# Side chain by side chain: a minibinder for an F5/8 type C domain

Our target is an F5/8 type C domain-containing protein from Hyphomicrobiales.

Here is the target sequence: MNGMESIVFMKVGMHASESFEDILVRKNKEFDRAGMSFWGYGGGTMHPISKLQPFAKFRVQQGRDVRLIMEVIKSNHSMSAIADEYSEDGENWKPIPEGIEVRGSKYAVVLNEIVPGDLQVDLTRYVVGIGPSEGKNAGGYIKGRVDKGLLDYVGPANEVSPRIVKSTYSAKLAQPFGVLLRGERPAR

And here is our starting minibinder: GREELKEALEARFDELHDIVEVLMVAIGDTADAIEEAGGGGRAEALEVTLAALHAELKAVNRAKNATEREYAIKFIGSDADYNPDDVSNSSY

Every structure and outcome we discuss comes from a computed prediction, and none from an experiment.

## 1. Gly28Asp and Asn89Thr

We begin with two substitutions. Gly28, in the binder's first helix, grazes target Lys143, while loop residue Asn89 hydrogen-bonds through its backbone to target His77.

The pair is likely an improvement, and this variant becomes the current lead. Asp28 hydrogen-bonds to the backbone of target Gly144 and Arg145, and binder Ile27 now rests against that arginine. Thr89 gives up the His77 bond and just brushes target Asp147. Aspartate may anchor the helix to this target loop, but we cannot divide the credit from this variant alone.

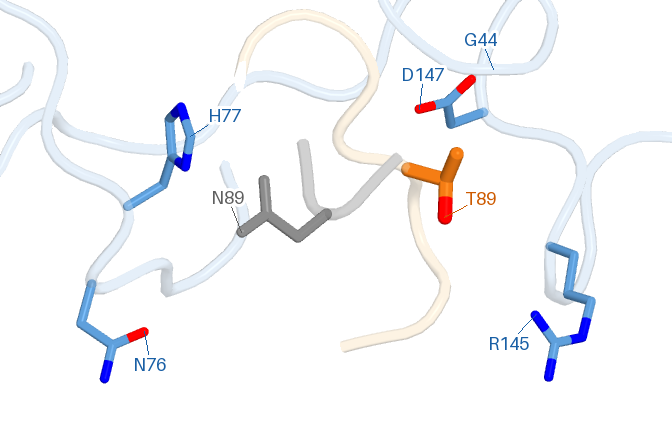
Asn89Thr near target His77, Arg145 and Asp147, with the old side chain gray, the new one orange and target residues blue. In every panel, a dashed line is a polar contact in that particular model; the text goes by what most predictions agree on, which may be fewer bonds.

## 2. Asp81Phe

Now take Asp81, a binder loop residue with no lasting target contact, and make it phenylalanine.

Here's the takeaway for Asp81Phe: predicted binding improves, so we keep it. The ring settles among target Ala81, Ala83, Ser105, Lys106, Leu181, Arg182 and Gly183. A broad, nonpolar side chain probably covers this surface in a way a small, charged one cannot.

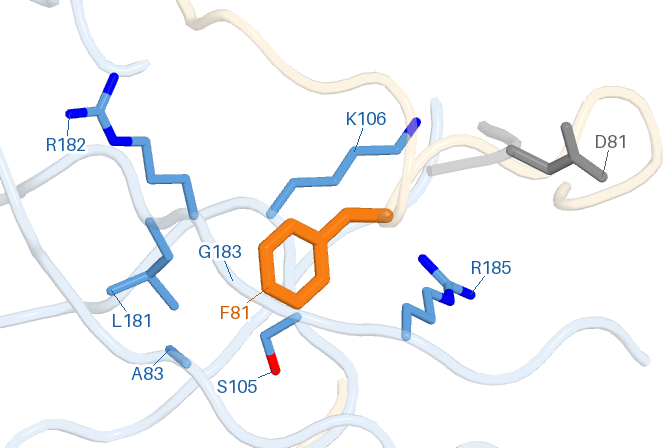
Asp81Phe near target Ala83, Leu181 and Arg182, with the old binder laid onto the new pose.

## 3. Phe81Val and Asn83Gly

Suppose we shrink that ring to valine and also replace binder Asn83, which has no regular partner on the target, with glycine.

The predicted effect on binding is unfavorable, and the current lead stays. Of the ring's contacts, Val81 retains only target Ala81, and the binder shifts position. Valine may be too short for this patch, although a more flexible loop could also contribute.

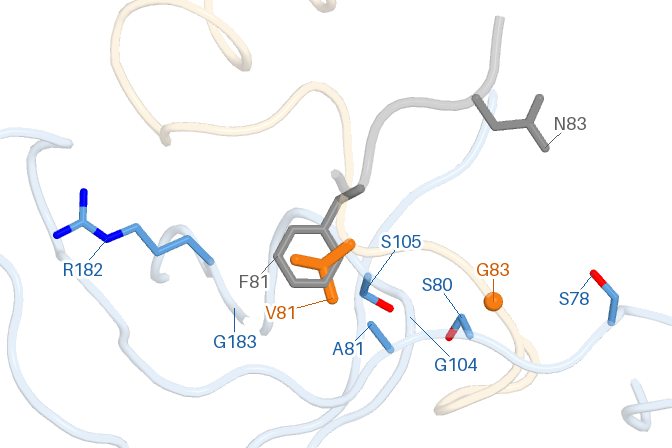
Phe81Val and Asn83Gly, shown with target Ala81, Ser105 and Arg182.

## 4. Glu21Tyr

Back in the first helix, binder Glu21 lies against target Pro132 and Tyr141 and hydrogen-bonds to Ser133 and Tyr141. We try tyrosine.

Glu21Tyr is likely a major setback, and we drop it. The variant cannot be placed reliably on the target, so we have no new contacts to examine. Perhaps a bulky ring does not fit the polar site that accommodates glutamate.

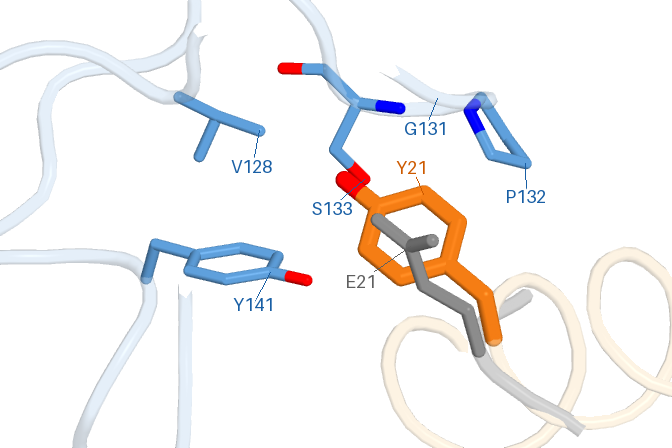
Glu21Tyr laid onto the earlier design's pose, near target Pro132, Ser133 and Tyr141.

## 5. Ile76Arg

In the binder's second helix, Ile76 nestles against target Trp93, Leu180 and Arg182, with its backbone bonded to Arg182. What happens with arginine?

The takeaway is that predicted binding deteriorates, so isoleucine stays. Arg76 still reaches Trp93 and Leu180 and adds hydrogen bonds to the backbone of target Lys106 and Leu181, but it stops packing against Arg182. Those bonds probably do not repay the cost of putting a positive charge on a greasy patch flanked by basic residues.

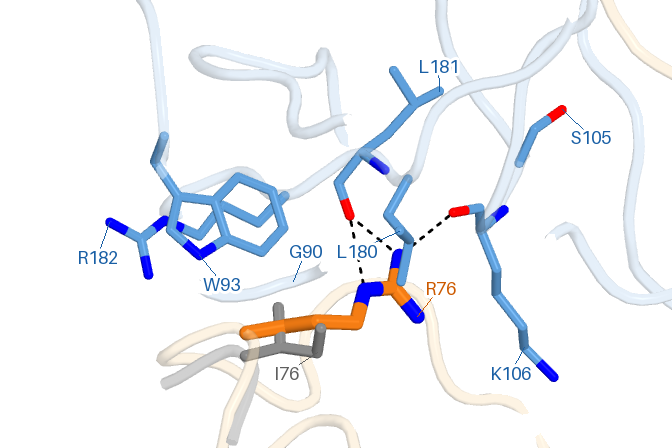
Ile76Arg among target Trp93, Lys106, Leu180 and Arg182.

## 6. Asn61Ile

On the same helix, Asn61 makes no consistent contact with the target. This variant gives it an isoleucine side chain.

The computed effect on binding is favorable, and we have a new lead. Ile61 lies against target Gly44 and Thr45, and binder Val20 also meets Thr45. Meanwhile, binder Glu21 trades its hydrogen bond with target Ser133 for one with His47. A branched hydrocarbon plausibly fits snugly over the backbone that glycine leaves exposed.

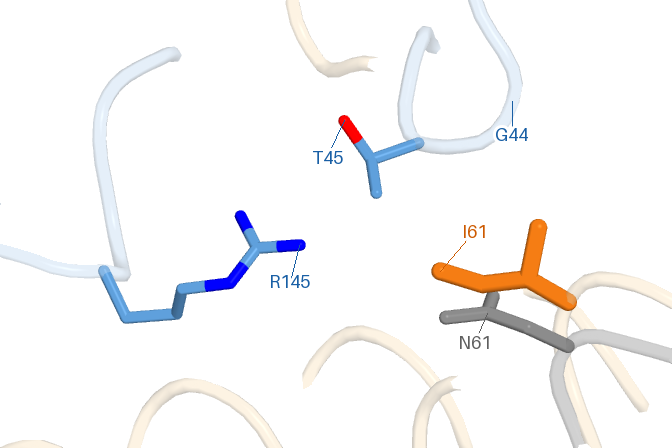
Asn61Ile beside target Gly44, Thr45 and Arg145.

## 7. Thr89Asn

Binder Thr89 now touches target Thr45. Let's return it to the original asparagine.

Thr89Asn is likely a wash, and we keep threonine. Asn89 contacts target Arg145 and Asp147, and its backbone bonds to Lys148. Either residue seems acceptable, which hints that Asp28 drove the gain in our first variant.

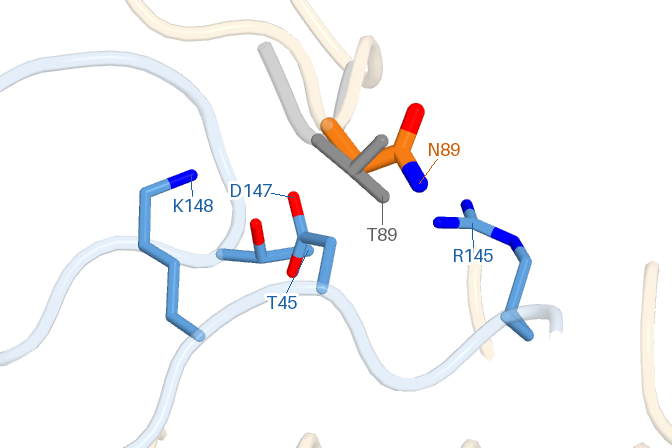
Thr89Asn near target Thr45, Arg145, Asp147 and Lys148.

## 8. Asp18His and Met24Asp

Next we change two residues of the first helix. Asp18 forms a salt bridge with target Lys51 and touches Pro132, while Met24 lies across target Thr45, Arg145 and Val146.

Here's the takeaway for this pair: predicted binding deteriorates sharply, and we keep neither. His18 retains Pro132 but loses the salt bridge. Asp24 forms a bridge to Arg145 but gives up methionine's packing. Either loss could matter, and the new charge pair apparently cannot compensate.

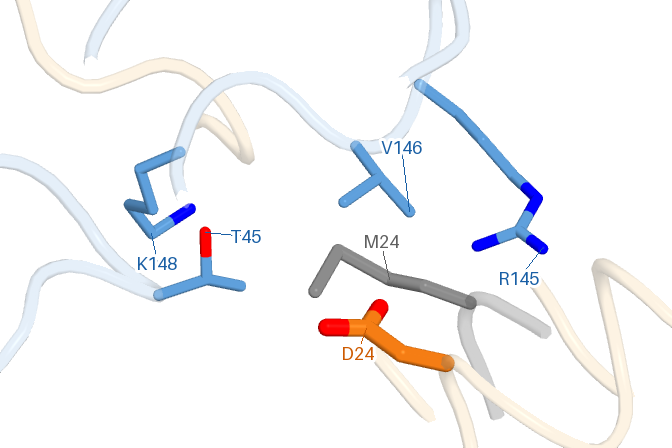
Met24Asp near target Thr45, Arg145 and Val146.

## 9. Glu10Ile

Earlier in that helix, Glu10 has no stable contact with the target. We substitute isoleucine.

The predicted effect on binding is favorable, so Ile10 joins the current lead. It only skims target Ser50, and the contacts do not really explain the gain. Removing a negative charge may help, but that is conjecture.

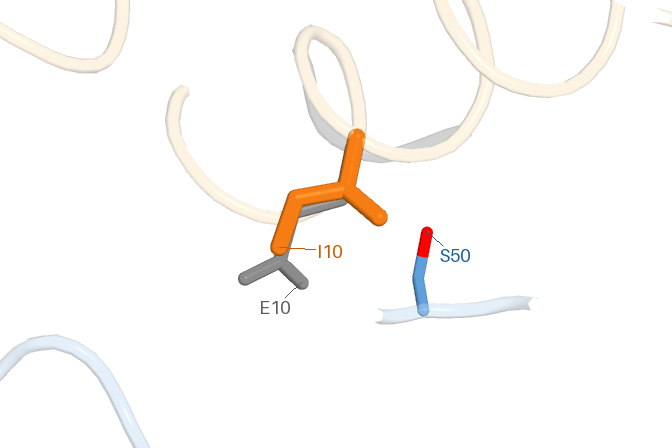
Glu10Ile, shown with target Ser50.

## 10. Tyr71Ile

Tyr71, in the binder's second helix, lightly touches target Asp89, Gly90 and Leu180. We try isoleucine here too.

Tyr71Ile is likely a setback, and tyrosine stays. Ile71 makes no lasting contact, and elsewhere binder Ile61 loses target Gly44. The long aromatic side chain may help seat the helix more than its light contacts suggest.

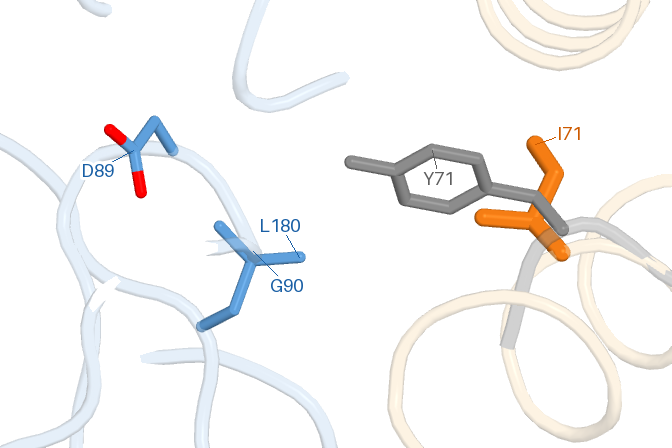
Tyr71Ile near target Asp89, Gly90 and Leu180.

## 11. Ile61Asp

We return to binder Ile61, resting on target Gly44, and make it aspartate.

The takeaway is that expected binding deteriorates badly, so the current lead stands. Asp61 scarcely reaches Gly44, binder Val20 loses target Thr45, and binder Met24 loses target Val146. A carboxylate is costly to pull out of water, and here it seems to disturb the surrounding packing without finding a partner.

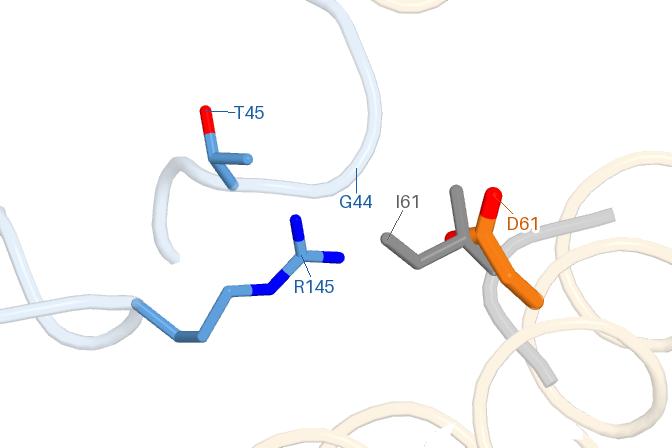
Ile61Asp beside target Gly44, Thr45 and Arg145.

## 12. Asp28Ala and Phe81Val

Now we shorten two binder side chains. Asp28 currently hydrogen-bonds to the backbone of target Arg145 and Val146, and Phe81 covers the patch around target Ala83 and Leu181.

The modelled effect on binding is strongly unfavorable, and we discard both. Ala28 touches only target Lys143, with no hydrogen bonds, while Val81 merely grazes target Lys106. The drop exceeds that of our earlier Val81 variant, suggesting that the bonds at position 28 matter, though neither substitution is tested alone.

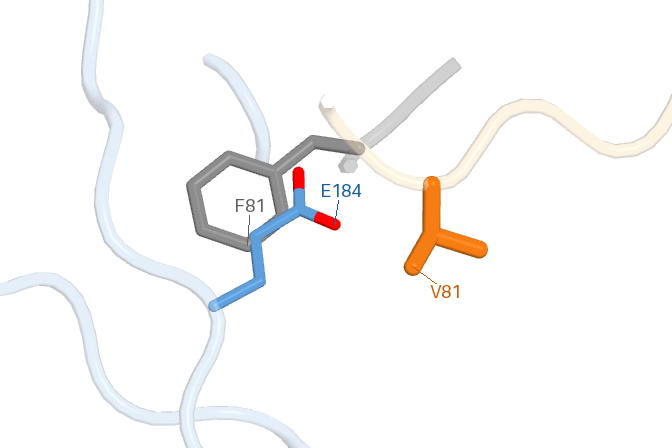
Phe81Val and target Glu184, with the old binder laid onto the new pose.

## 13. Ser91Thr

Near the binder's tail, Ser91 makes glancing contacts with target residues including Met10, Gly40, Gly42 and Lys148. Threonine adds a methyl group.

Ser91Thr is likely a wash, so we stay with serine. Thr91 settles against Gly42, and this position appears to accept either small hydroxyl side chain.

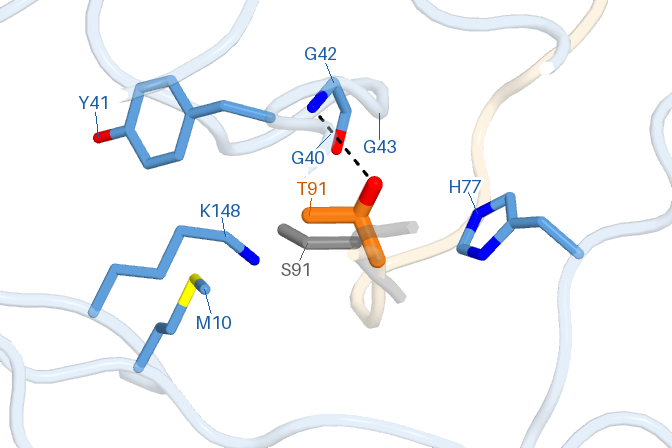
Ser91Thr near target Met10, Gly40, Gly42 and Lys148.

## 14. Met24Trp

This time binder Met24 changes alone, bringing tryptophan to its place against target Thr45, Arg145 and Val146.

Here's the takeaway for Met24Trp: predicted binding falls steeply, and methionine stays. The ring retains Thr45 and Val146 but not Arg145. Binder Asp28 and Leu57 also stop packing against that arginine, although binder His54 picks it up. The site probably needs a slim, flexible side chain that leaves room for its neighbors.

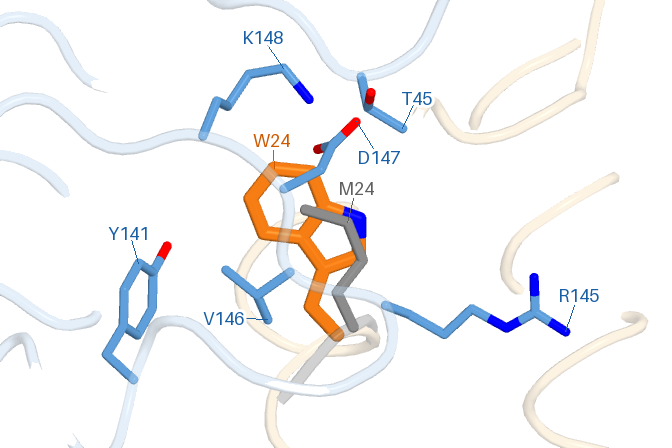
Met24Trp among target Thr45, Arg145 and Val146.

## 15. Asp28Asn

Binder Asp28 lies along target Lys143 to Arg145 and bonds to the backbone of Arg145 and Val146. Asparagine has a similar shape without the charge.

The predicted effect on binding is essentially null, and we retain aspartate. Asn28 still hydrogen-bonds to the target backbone, now at Lys143 and Arg145. We can infer that backbone bonding matters more here than negative charge.

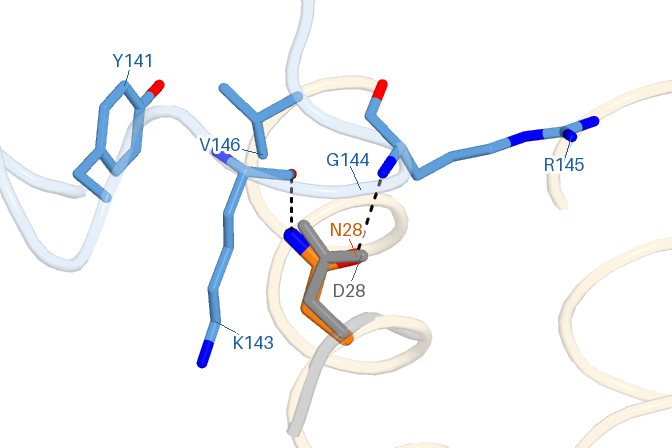
Asp28Asn beside target Lys143, Gly144, Arg145 and Val146.

## 16. Ile61Ala

What if we trim binder Ile61, still against target Gly44, to alanine?

Ile61Ala is likely a setback, and we leave it behind. Ala61 has no sustained contact with the target. With asparagine and aspartate also ranking below isoleucine, the position seems to want enough nonpolar bulk to reach across.

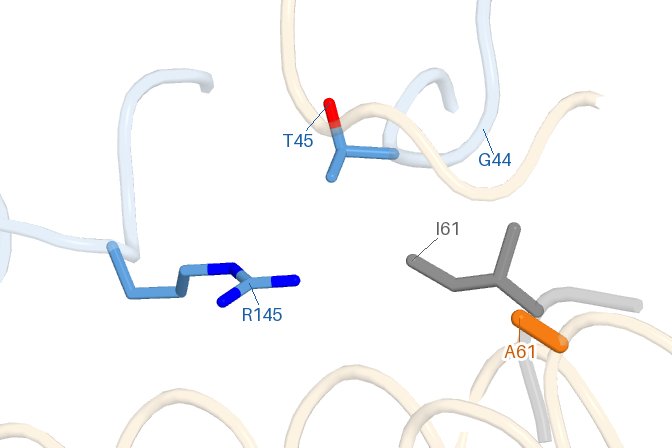
Ile61Ala near target Gly44, Thr45 and Arg145.

## 17. Val22Trp and Lys64Thr

Here we change one residue in each binder helix. Val22 touches target Pro132, while Lys64 hydrogen-bonds to the backbone of target Gly44 and Met46 and leans on Pro48.

The takeaway is that computed binding deteriorates, so the current lead is unchanged. Trp22 still touches only Pro132, Thr64 loses all of lysine's contacts, and binder His17 slips away from target His47 and Lys51. Threonine's short reach is a plausible cause, but we cannot rule out tryptophan's bulk.

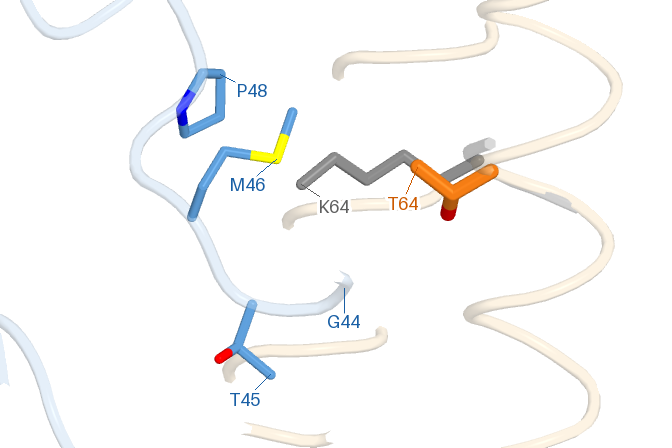
Lys64Thr near target Gly44, Met46 and Pro48.

## What this target wants

Our best design comes from variant 9 and carries Glu10Ile, Gly28Asp, Asn61Ile, Asp81Phe and Asn89Thr. It ranks far above the start, with a confidently predicted interface.

Here is its sequence: GREELKEALIARFDELHDIVEVLMVAIDDTADAIEEAGGGGRAEALEVTLAALHAELKAVIRAKNATEREYAIKFIGSDAFYNPDDVSTSSY

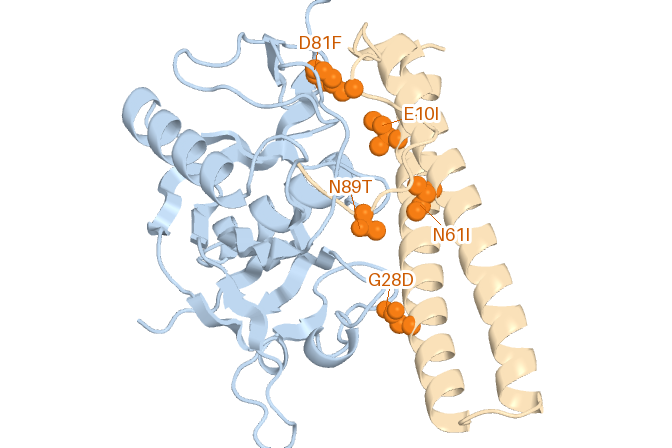
The whole final complex, with the target pale blue, the binder pale orange and side chains that differ from the start as orange spheres.

The predictions favor nonpolar binder side chains sized to their sites. We want flexible Met24 against target Thr45, Arg145 and Val146, and Ile61 over target Gly44. We also want Ile76 against target Trp93 and Leu180, and the Phe81 ring beside target Ala83 and Leu181.

Around that packing, they favor glutamate at binder position 21 and aspartate or asparagine at 28 to bond with the target backbone. Binder Asp18 and Lys64 look worth keeping, though each is changed only in a pair. Ile10 and Tyr71 are preferred for less obvious reasons, while positions 89 and 91 tolerate the small polar swaps we try.

Finally, the predictions steer us away from charge at binder positions 24, 61 and 76, from large rings at 21 and 24, and from shorter side chains at 61 and probably 81. On this target, a new salt bridge or hydrogen bond is not expected to make up for losing well-fitted packing.